# Side-chain replacements in a minibinder against a DUF1877 family protein

The target is a DUF1877 family protein from Cyanophyceae.

Target sequence: MGVQLIPVLEGYDKYYSLKRSSPDWKSIPHRLEELDAIAKQLEVEPLTSFISMTRDETAFGEEDMAEFESESEFIDGAWYYQGSLLWTIEPQWTLAKVGLVTVRGLLDRIRACQPEFSADSDNGSDEEQDFRSVIYELEAMERIISQARQENRRFRLYLSV

Starting minibinder: SKEEAFELLEEAAPSLPPSYVLFLRRIIEDHDDDDDDDELLDIIRILIRIFRRLAENQERRQQ

Folding the sequences together gives this model.
């Protein structure tokens, strides 16, 4: 159990990245505020701007979904609870080029500015391992979004709970 | 504990859209006592931070 942030390619099964790549995609969520702050400094789109969740992708059963929606309004393809967005019917897709600019910028900054969780190569604290895992996940994300660009496809980030 | 998770949510709720507060409350309510309570707290902390960013992004797009 845990929060995952999984890249999804338009036209692919949403679990394709999880099944085909090594990361469990659980490390980036722990550092997402810091990563978005870096993206702001770099003046690129933050990773959280790529997140798109649909009604069918929630962790809740249909009975819970119906309960949420019974107190919500459906407007222009999306459900709203007390005026705030709950979820959409259709996913929102991002151009691969935009995603690559962000992911590459984050990697370049982190590699240059994070002296080190690798200062002890003998596997230091769990926090140090988490940051190496964030880099590993960003590198995998770069490869997946590069695939999207090569195939002329868009991508999104799926928030799994 | 669930009680600690609800306290985290109560502290965060003024800064979150109502839809995200509803979502988080249901996650806490559905937590099985057999599952790890420390894991629940970590999930709630992470989701609060993510949902704040999502709300900020939505405001920016609609402006």
């Amino acid at each position: 159990m845990g929060v995952q942030l999984i890249p999804v390619l338009e036209g692919y099964d949403k679990y394709y990245s999880l099944k085909r790549s090594s990361p469990d995609w659980k490390s980036i969520p722990h550092r997402l505020e810091e990563l978005d702050a870096i993206a702001k400094q770099l003046e690129v789109e933050p990773l959280t701007s790529f997140i798109s969740m649909t009604r069918d992708e929630t962790a809740f059963g249909e009975e819970d979904m119906a309960e949420f929606e019974s107190e919500s309004e459906f407007i222009d393809g999306a459900w709203y609870y007390q005026g705030s967005l709950l979820w959409t019917i259709e996913p929102q897709w991002t151009l691969a080029k935009v995603g690559l600019v962000t992911v590459r910028g984050l990697l370049d900054r982190i590699r240059a500015c994070q002296p080190e969780f690798s200062a002890d190569s003998d596997n230091g604290s769990d926090e140090e391992q988490d940051f190496r895992s964030v880099i590993y996940e960003l590198e995998a994300m770069e490869r997946i979004i590069s695939q999207a660009r090569q195939e002329n496809r868009r991508f999104r980030l799926y928030l799994s709970v | 504990s669930k009680e600690e998770a609800f306290e985290l949510l109560e502290e965060a709720a003024p800064s979150l859209p109502p839809s995200y507060v509803l979502f988080l409350r249901r996650i806490i309510e559905d937590h099985d006592d057999d599952d790890d309570d420390d894991e629940l707290l970590d999930i709630i902390r992470i989701l609060i931070r993510i949902f704040r960013r999502l709300a900020e992004n939505q405001e920016r797009r609609q402006q």

All structures and outcomes here come from computational prediction, not from laboratory measurement.

## The loop before helix 2

The first variant carries the binder replacement P17I, and the modelled interface deteriorates. Pro17, in the loop before helix 2, only grazes target Ser84. Ile17 makes fuller contact, but binder Ser19 loses its hydrogen bonds to that serine and binder Pro18 leaves target Gln82. The rigid proline may help to position its neighbours. The starting sequence remains the working design, the best so far, from which each variant is made and against which it is judged.

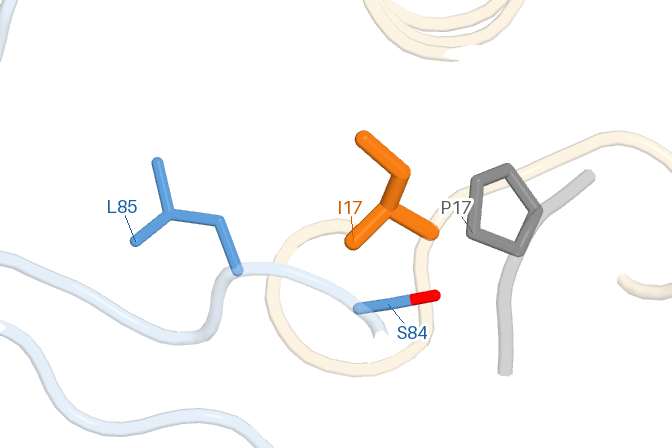
P17I near target Ser84 and Leu85, with the old side chain in gray, the new one in orange and target residues in blue. Each close-up shows one of several predicted models, with close polar atoms joined by dashes; the text follows the consensus of the predictions, so the two can differ.

## Around the target's chain termini

I46K, in helix 3, is strongly disfavored by the calculation and is dropped. Ile46 lies against target Val3, Pro29 and His30, whereas the lysine variant cannot be placed reliably on the target. A plausible cause is the cost of burying a charge in a largely nonpolar patch.

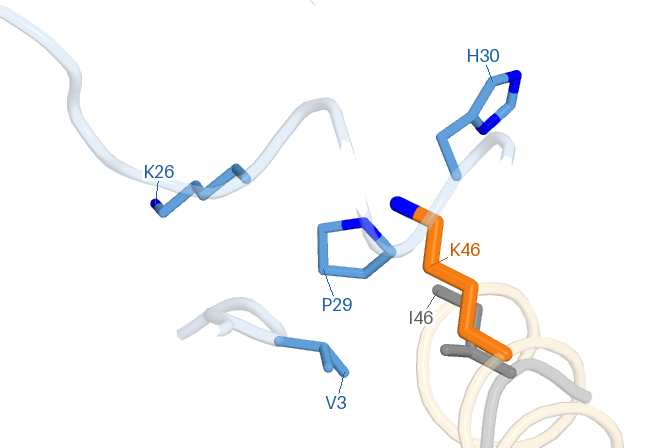
I46K with target Val3, Lys26, Pro29 and His30.

The loop replacement E39Q is predicted to be harmless. Gln39 keeps the glutamate's contact with target Met1 and adds a hydrogen bond to its backbone, while binder Ile43 loses touch with that methionine. The exchange brings no net benefit, and neutral variants such as this are not carried forward.

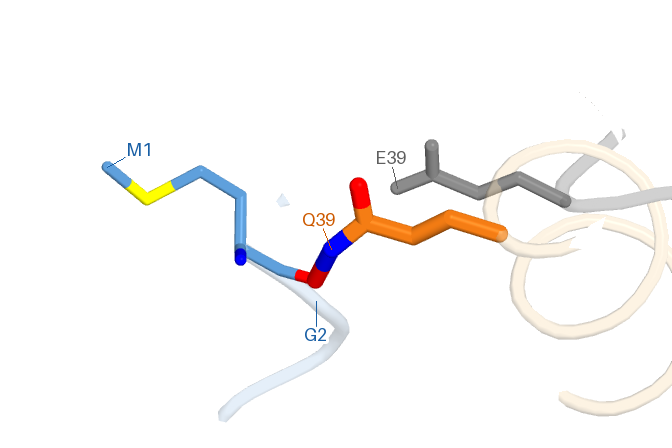
E39Q beside target Met1 and Gly2.

With I27V, in helix 2, the modelled interface is about as good as before. Ile27 only brushes target Phe60 and Val161, and the smaller valine settles against Phe60. Binder Phe51 gains contact with target Leu159 while binder Arg49 loses its salt bridge to target Glu33, changes that may offset each other.

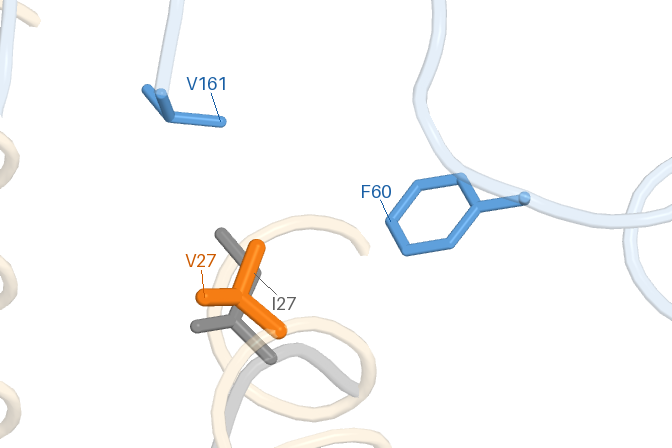
I27V with target Phe60 and Val161.

The calculation neither favors nor disfavors I43L. In helix 3, Ile43 touches target Met1, Gly2 and Val3, while Leu43 meets the target's C-terminal Val161 instead. Either set of nonpolar contacts appears to serve.

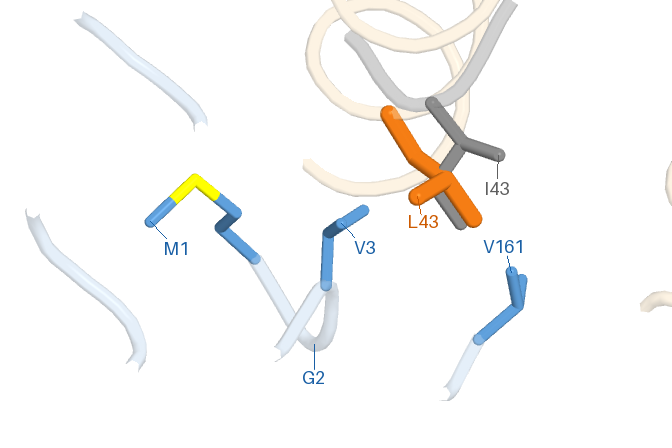
I43L among target Met1, Gly2, Val3 and Val161.

## Helix 2 opposite target Phe60

With F23M, the modelled interface improves. Phe23 rests against target Phe60 alone, whereas Met23 keeps that partner and also reaches target Met53, Leu86 and Trp87. A flexible, unbranched side chain probably follows this hydrophobic surface better than a rigid ring. Elsewhere, binder Arg26, Phe51 and Arg53 gain contacts with target Asp64, Met53 and Asp36, respectively. This variant becomes the working design.

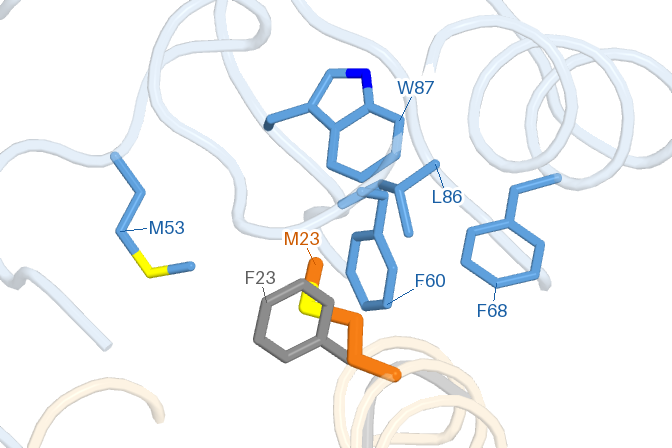
F23M with target Met53, Phe60, Phe68, Leu86 and Trp87.

## Along helices 2 and 3

Together, D42N and I43V are predicted to be harmless. Neither aspartate nor asparagine at binder position 42 engages the target consistently. Val43 retains the isoleucine's contact with target Val3 but not with Met1, which again looks dispensable.

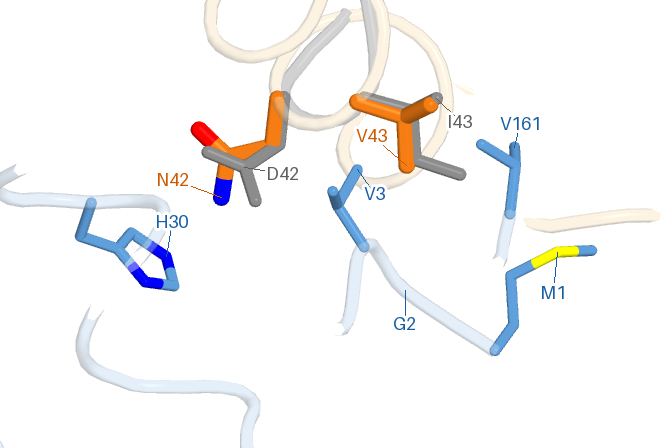
I43V and D42N near target Met1, Gly2, Val3, His30 and Val161.

Combining L22A with N57F leaves the modelled interface no better or worse. In helix 2, Ala22 still touches target Phe68 and Tyr81, as leucine does. In helix 3, Phe57 trades the asparagine's hydrogen bond to target Thr48 for packing against target Pro46, Thr48 and Ser49. Both replacements may be neutral, or their effects may cancel.

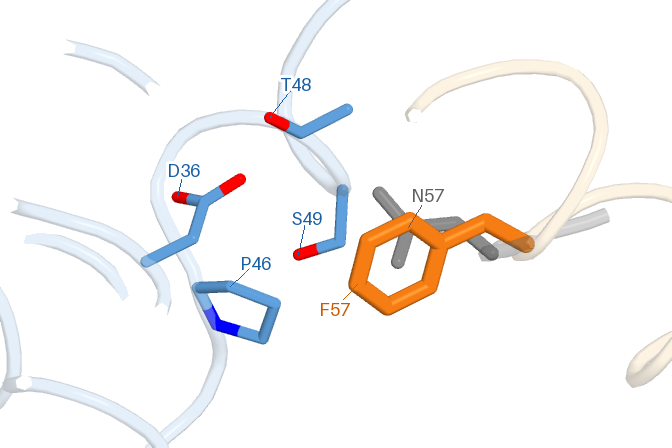
N57F with target Asp36, Pro46, Thr48 and Ser49.

I46V is predicted to be harmless. Valine preserves the isoleucine's contacts with target Val3, Pro29 and His30, and binder Asp42 gains a hydrogen bond to that histidine. Set beside I46K, this suggests that nonpolar character matters more here than exact size.

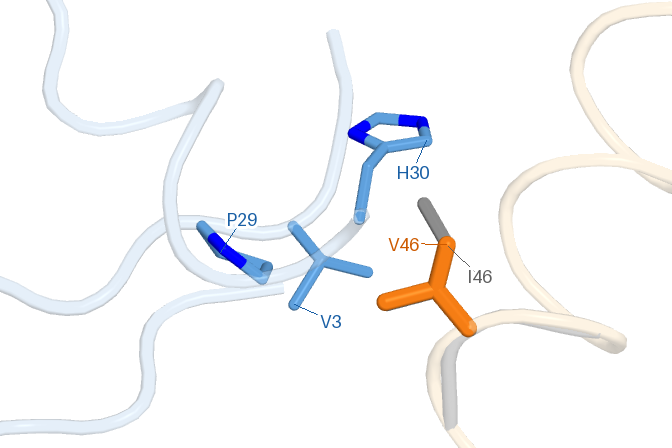
I46V beside target Val3, Pro29 and His30.

The calculation is indifferent to the pair D30Q and D42Q. Binder Asp30 sits close to the like charge of target Asp64, and Gln30 forms a hydrogen bond there instead. Gln42 reaches target His30, where Asp42 has no stable partner, and binder Arg61 gains a hydrogen bond to target Gln92. However, binder Met23 and Phe51 both lose target Met53, which may offset the expected benefit of removing a repulsion.

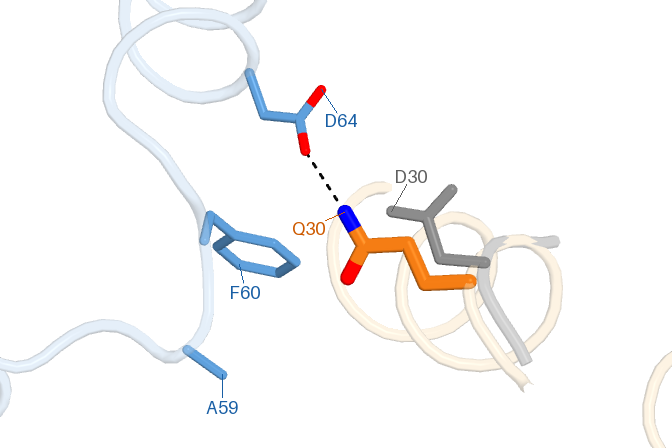
D30Q with target Ala59, Phe60 and Asp64.

## The C-terminal half of helix 3

R53Y combined with Q58M is predicted to be harmful and is not kept. Arg53 lies against target Asp36 and Thr48, whereas Tyr53 contacts target Glu33 and hydrogen-bonds to it. Met58 touches target Leu85, as the glutamine does. Binder Leu54 also loses target Thr48, although binder Phe51 gains target Leu159. Looser packing around the threonine could explain the result, but neither replacement is tested alone.

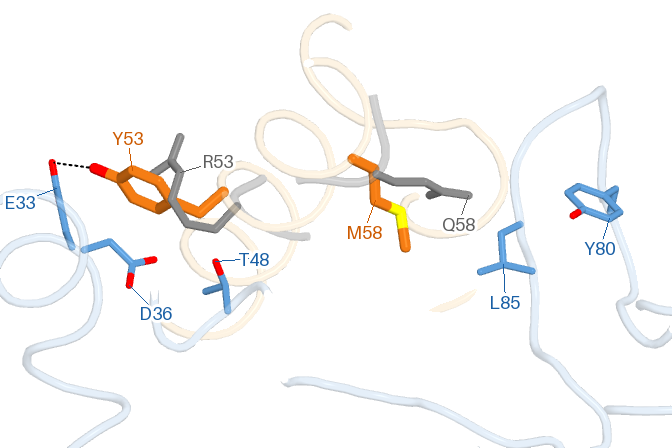
R53Y and Q58M with target Glu33, Asp36, Thr48, Tyr80 and Leu85.

R60K makes no appreciable difference to the calculation. In the working design, Arg60 only skims target Pro46, and Lys60 has no lasting contact. Binder Arg53 also loses its packing against target Asp36, without evident cost.

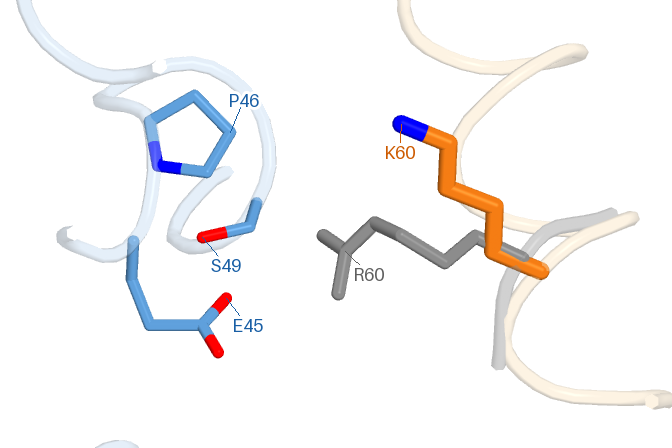
R60K near target Glu45, Pro46 and Ser49.

The modelled interface deteriorates with F51I, so phenylalanine stays. Phe51 reaches target Met53, while the smaller Ile51 finds no regular partner on the target. Binder Met23, Ile43 and Arg53 also lose target Met53, Met1 and Asp36, respectively. Each of these losses occurs in a neutral variant too, so the contacts do not fully explain the outcome. The ring may additionally support the binder's own packing.

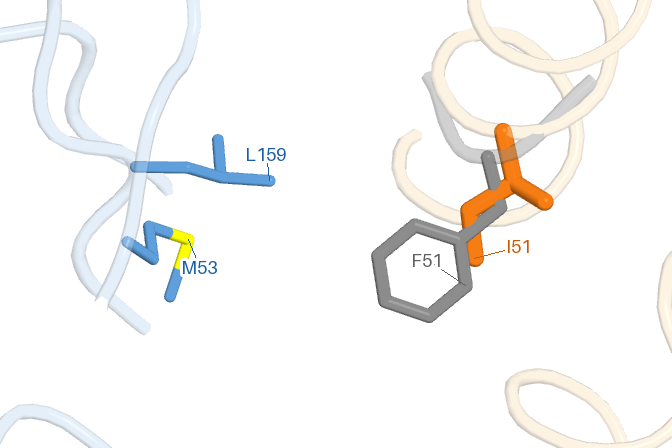
F51I with target Met53 and Leu159.

## The start of helix 2

P18F is predicted to be very harmful and is discarded. Pro18 sits against target Tyr81 and Gln82, and Phe18 keeps only the tyrosine. Binder Ser19 loses both its packing and its hydrogen bonds with target Ser84. New contacts, including a hydrogen bond from binder Gln58 to the backbone of target Gly83, do not compensate. Proline suits the first turn of a helix and probably helps to hold the adjacent serine in place.

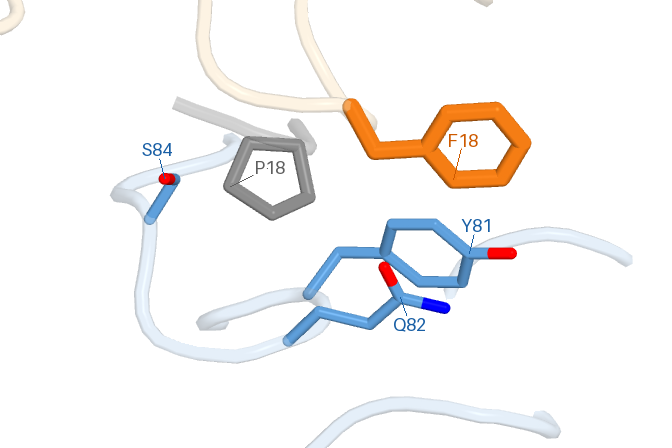
P18F beside target Tyr81, Gln82 and Ser84.

The calculation strongly disfavors P18N together with M23N, and the working design stands. Asn18 exchanges the proline's packing for a hydrogen bond to target Gln82, and binder Ser19 again separates from target Ser84. Asn23 retains target Phe60 but loses Met53, Leu86 and Trp87, as might be expected of a short polar side chain on a hydrophobic surface. Either replacement, or both, could be responsible.

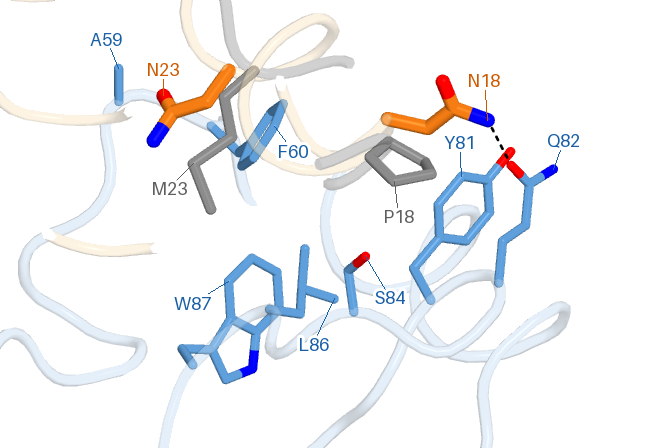
M23N and P18N with target residues including Phe60, Tyr81, Gln82, Ser84, Leu86 and Trp87.

## Helix 3 and the contacts at target Ser84

I50V, in helix 3, is predicted to be harmless. Like isoleucine, valine contacts target Leu32 and Leu159, so this nonpolar site appears to tolerate a slightly smaller side chain.

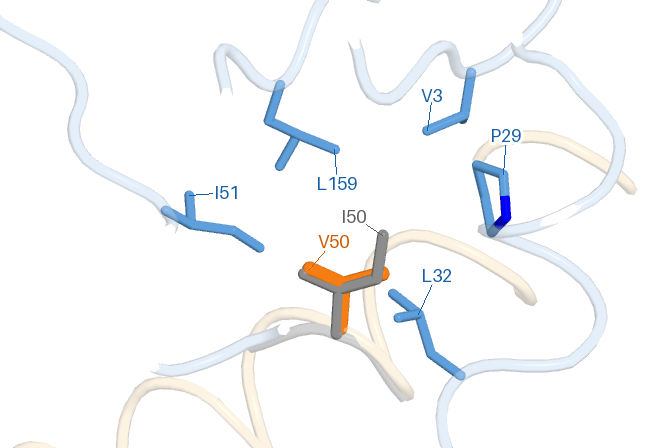
I50V among target Val3, Pro29, Leu32, Ile51 and Leu159.

With S19D and I43W, the modelled interface deteriorates sharply, and neither is retained. In the working design, Ser19 hydrogen-bonds to target Ser84 and the backbone of Leu85 and nestles against Leu86, while binder Ile43 touches target Met1 and Val3. The variant yields no dependable bound arrangement, so its contacts are unknown. Aspartate adds charge and lacks serine's hydroxyl donor, and tryptophan may be too bulky where leucine and valine fit, but these effects cannot be separated.

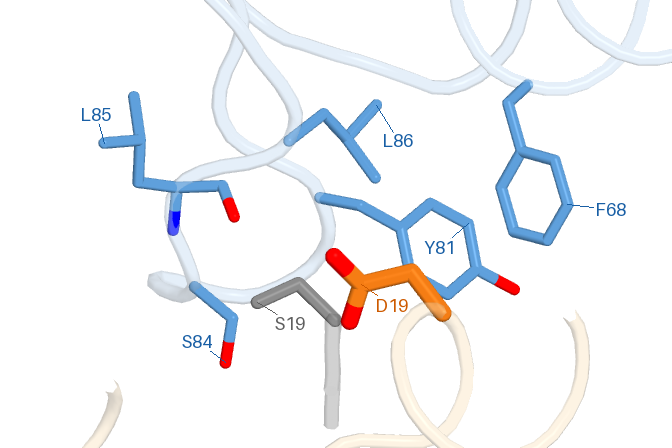
S19D with target Phe68, Tyr81, Ser84, Leu85 and Leu86.

The helix 3 pair R49Y and L54M is predicted to be helpful. Arg49 makes only glancing contact with target His30 and Glu33, whereas Tyr49 lies along target Leu32, Glu33 and Asp36 and hydrogen-bonds to the aspartate. Met54 keeps the leucine's contact with target Ile51 and exchanges Thr48 for Met53. Tyrosine's ring and hydroxyl plausibly suit a partly nonpolar, partly acidic surface, and methionine offers flexible hydrophobic reach.

Nearby, binder Leu47 gains target Leu159, binder Arg61 hydrogen-bonds to target Gln92, and the hydrogen bond from binder Asn57 shifts to the backbone of target Thr48. Neither replacement can be credited alone, and both join F23M in the working design.

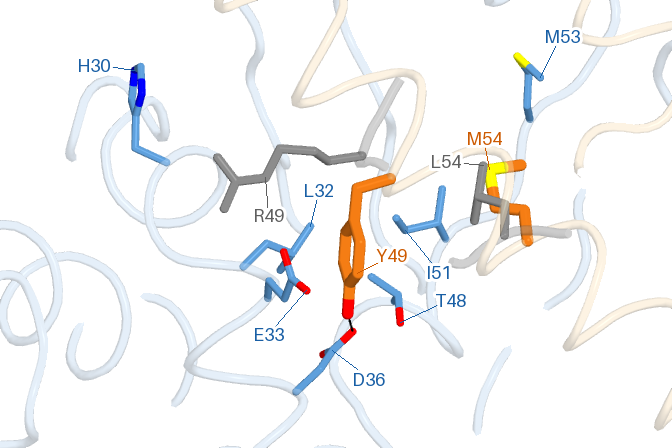
R49Y and L54M with target His30, Leu32, Glu33, Asp36, Thr48, Ile51 and Met53.

P17T, in the loop before helix 2, is disfavored by the calculation and is set aside. Threonine contacts target Ser84 more fully than proline does, but binder Ser19 loses its hydrogen bonds to that residue and binder Pro18 loses target Gln82. Added packing elsewhere does not make up the difference. The pattern repeats that of P17I, pointing to the loss of proline rather than the polarity of its substitute.

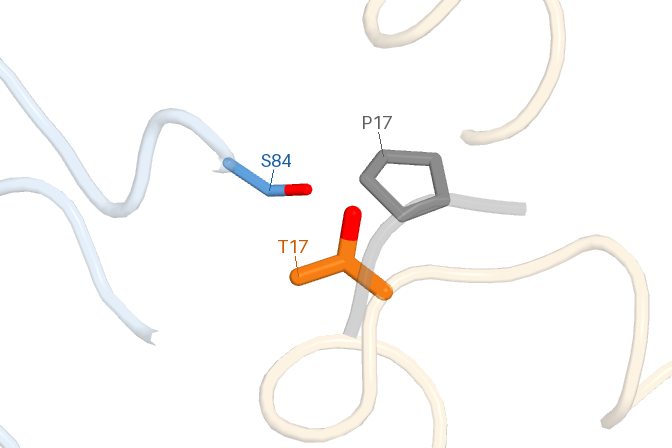
P17T beside target Ser84.

## The whole interface

The best design overall carries F23M, R49Y and L54M. The calculation favors it over the starting design by a large margin, and its interface is predicted with confidence.

Final sequence: SKEEAFELLEEAAPSLPPSYVLMLRRIIEDHDDDDDDDELLDIIRILIYIFRRMAENQERRQQ

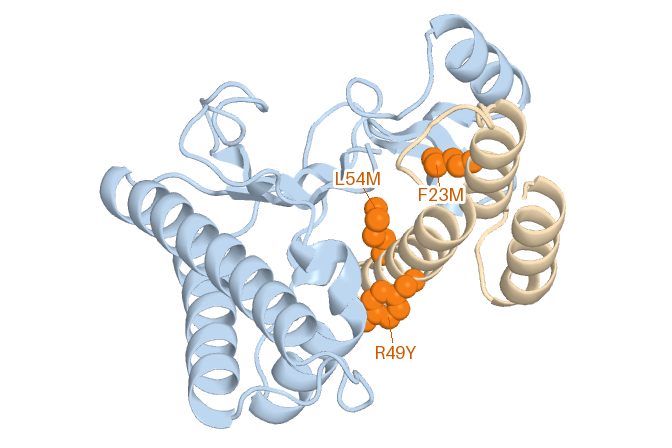
The final complex, with the target in pale blue, the binder in pale orange and the side chains changed by F23M, R49Y and L54M as orange spheres.

At the start of helix 2, the predictions favor keeping binder Pro17, Pro18 and Ser19, with the small serine hydrogen-bonded to the target strand at Ser84 and Leu85. Every variant that replaces either proline loses the bonds to Ser84 and fares worse. Further along, they favor a flexible hydrophobic side chain at binder position 23, spanning target Met53, Phe60, Leu86 and Trp87. Binder Arg26 forms salt bridges with target Asp64 and Glu67, although no variant tests their value.

In helix 3, the modelled interface rests on nonpolar side chains at binder positions 43, 46, 47 and 50, facing the target patch of Val3, Pro29, Leu32, Leu159 and Val161. Modest aliphatic changes are tolerated at 43, 46 and 50, while position 51 prefers phenylalanine to isoleucine. Binder Tyr49 and Met54 are favored as a pair, extending contact to target Asp36 and Met53.

The predictions argue against lysine at binder position 46 and against the combinations S19D with I43W, P18N with M23N, and R53Y with Q58M. Variants that add hydrogen bonds at binder positions 30 or 39 bring no predicted gain. The favored replacements instead broaden side-chain packing while leaving the hydrogen bonds of binder Ser19 intact.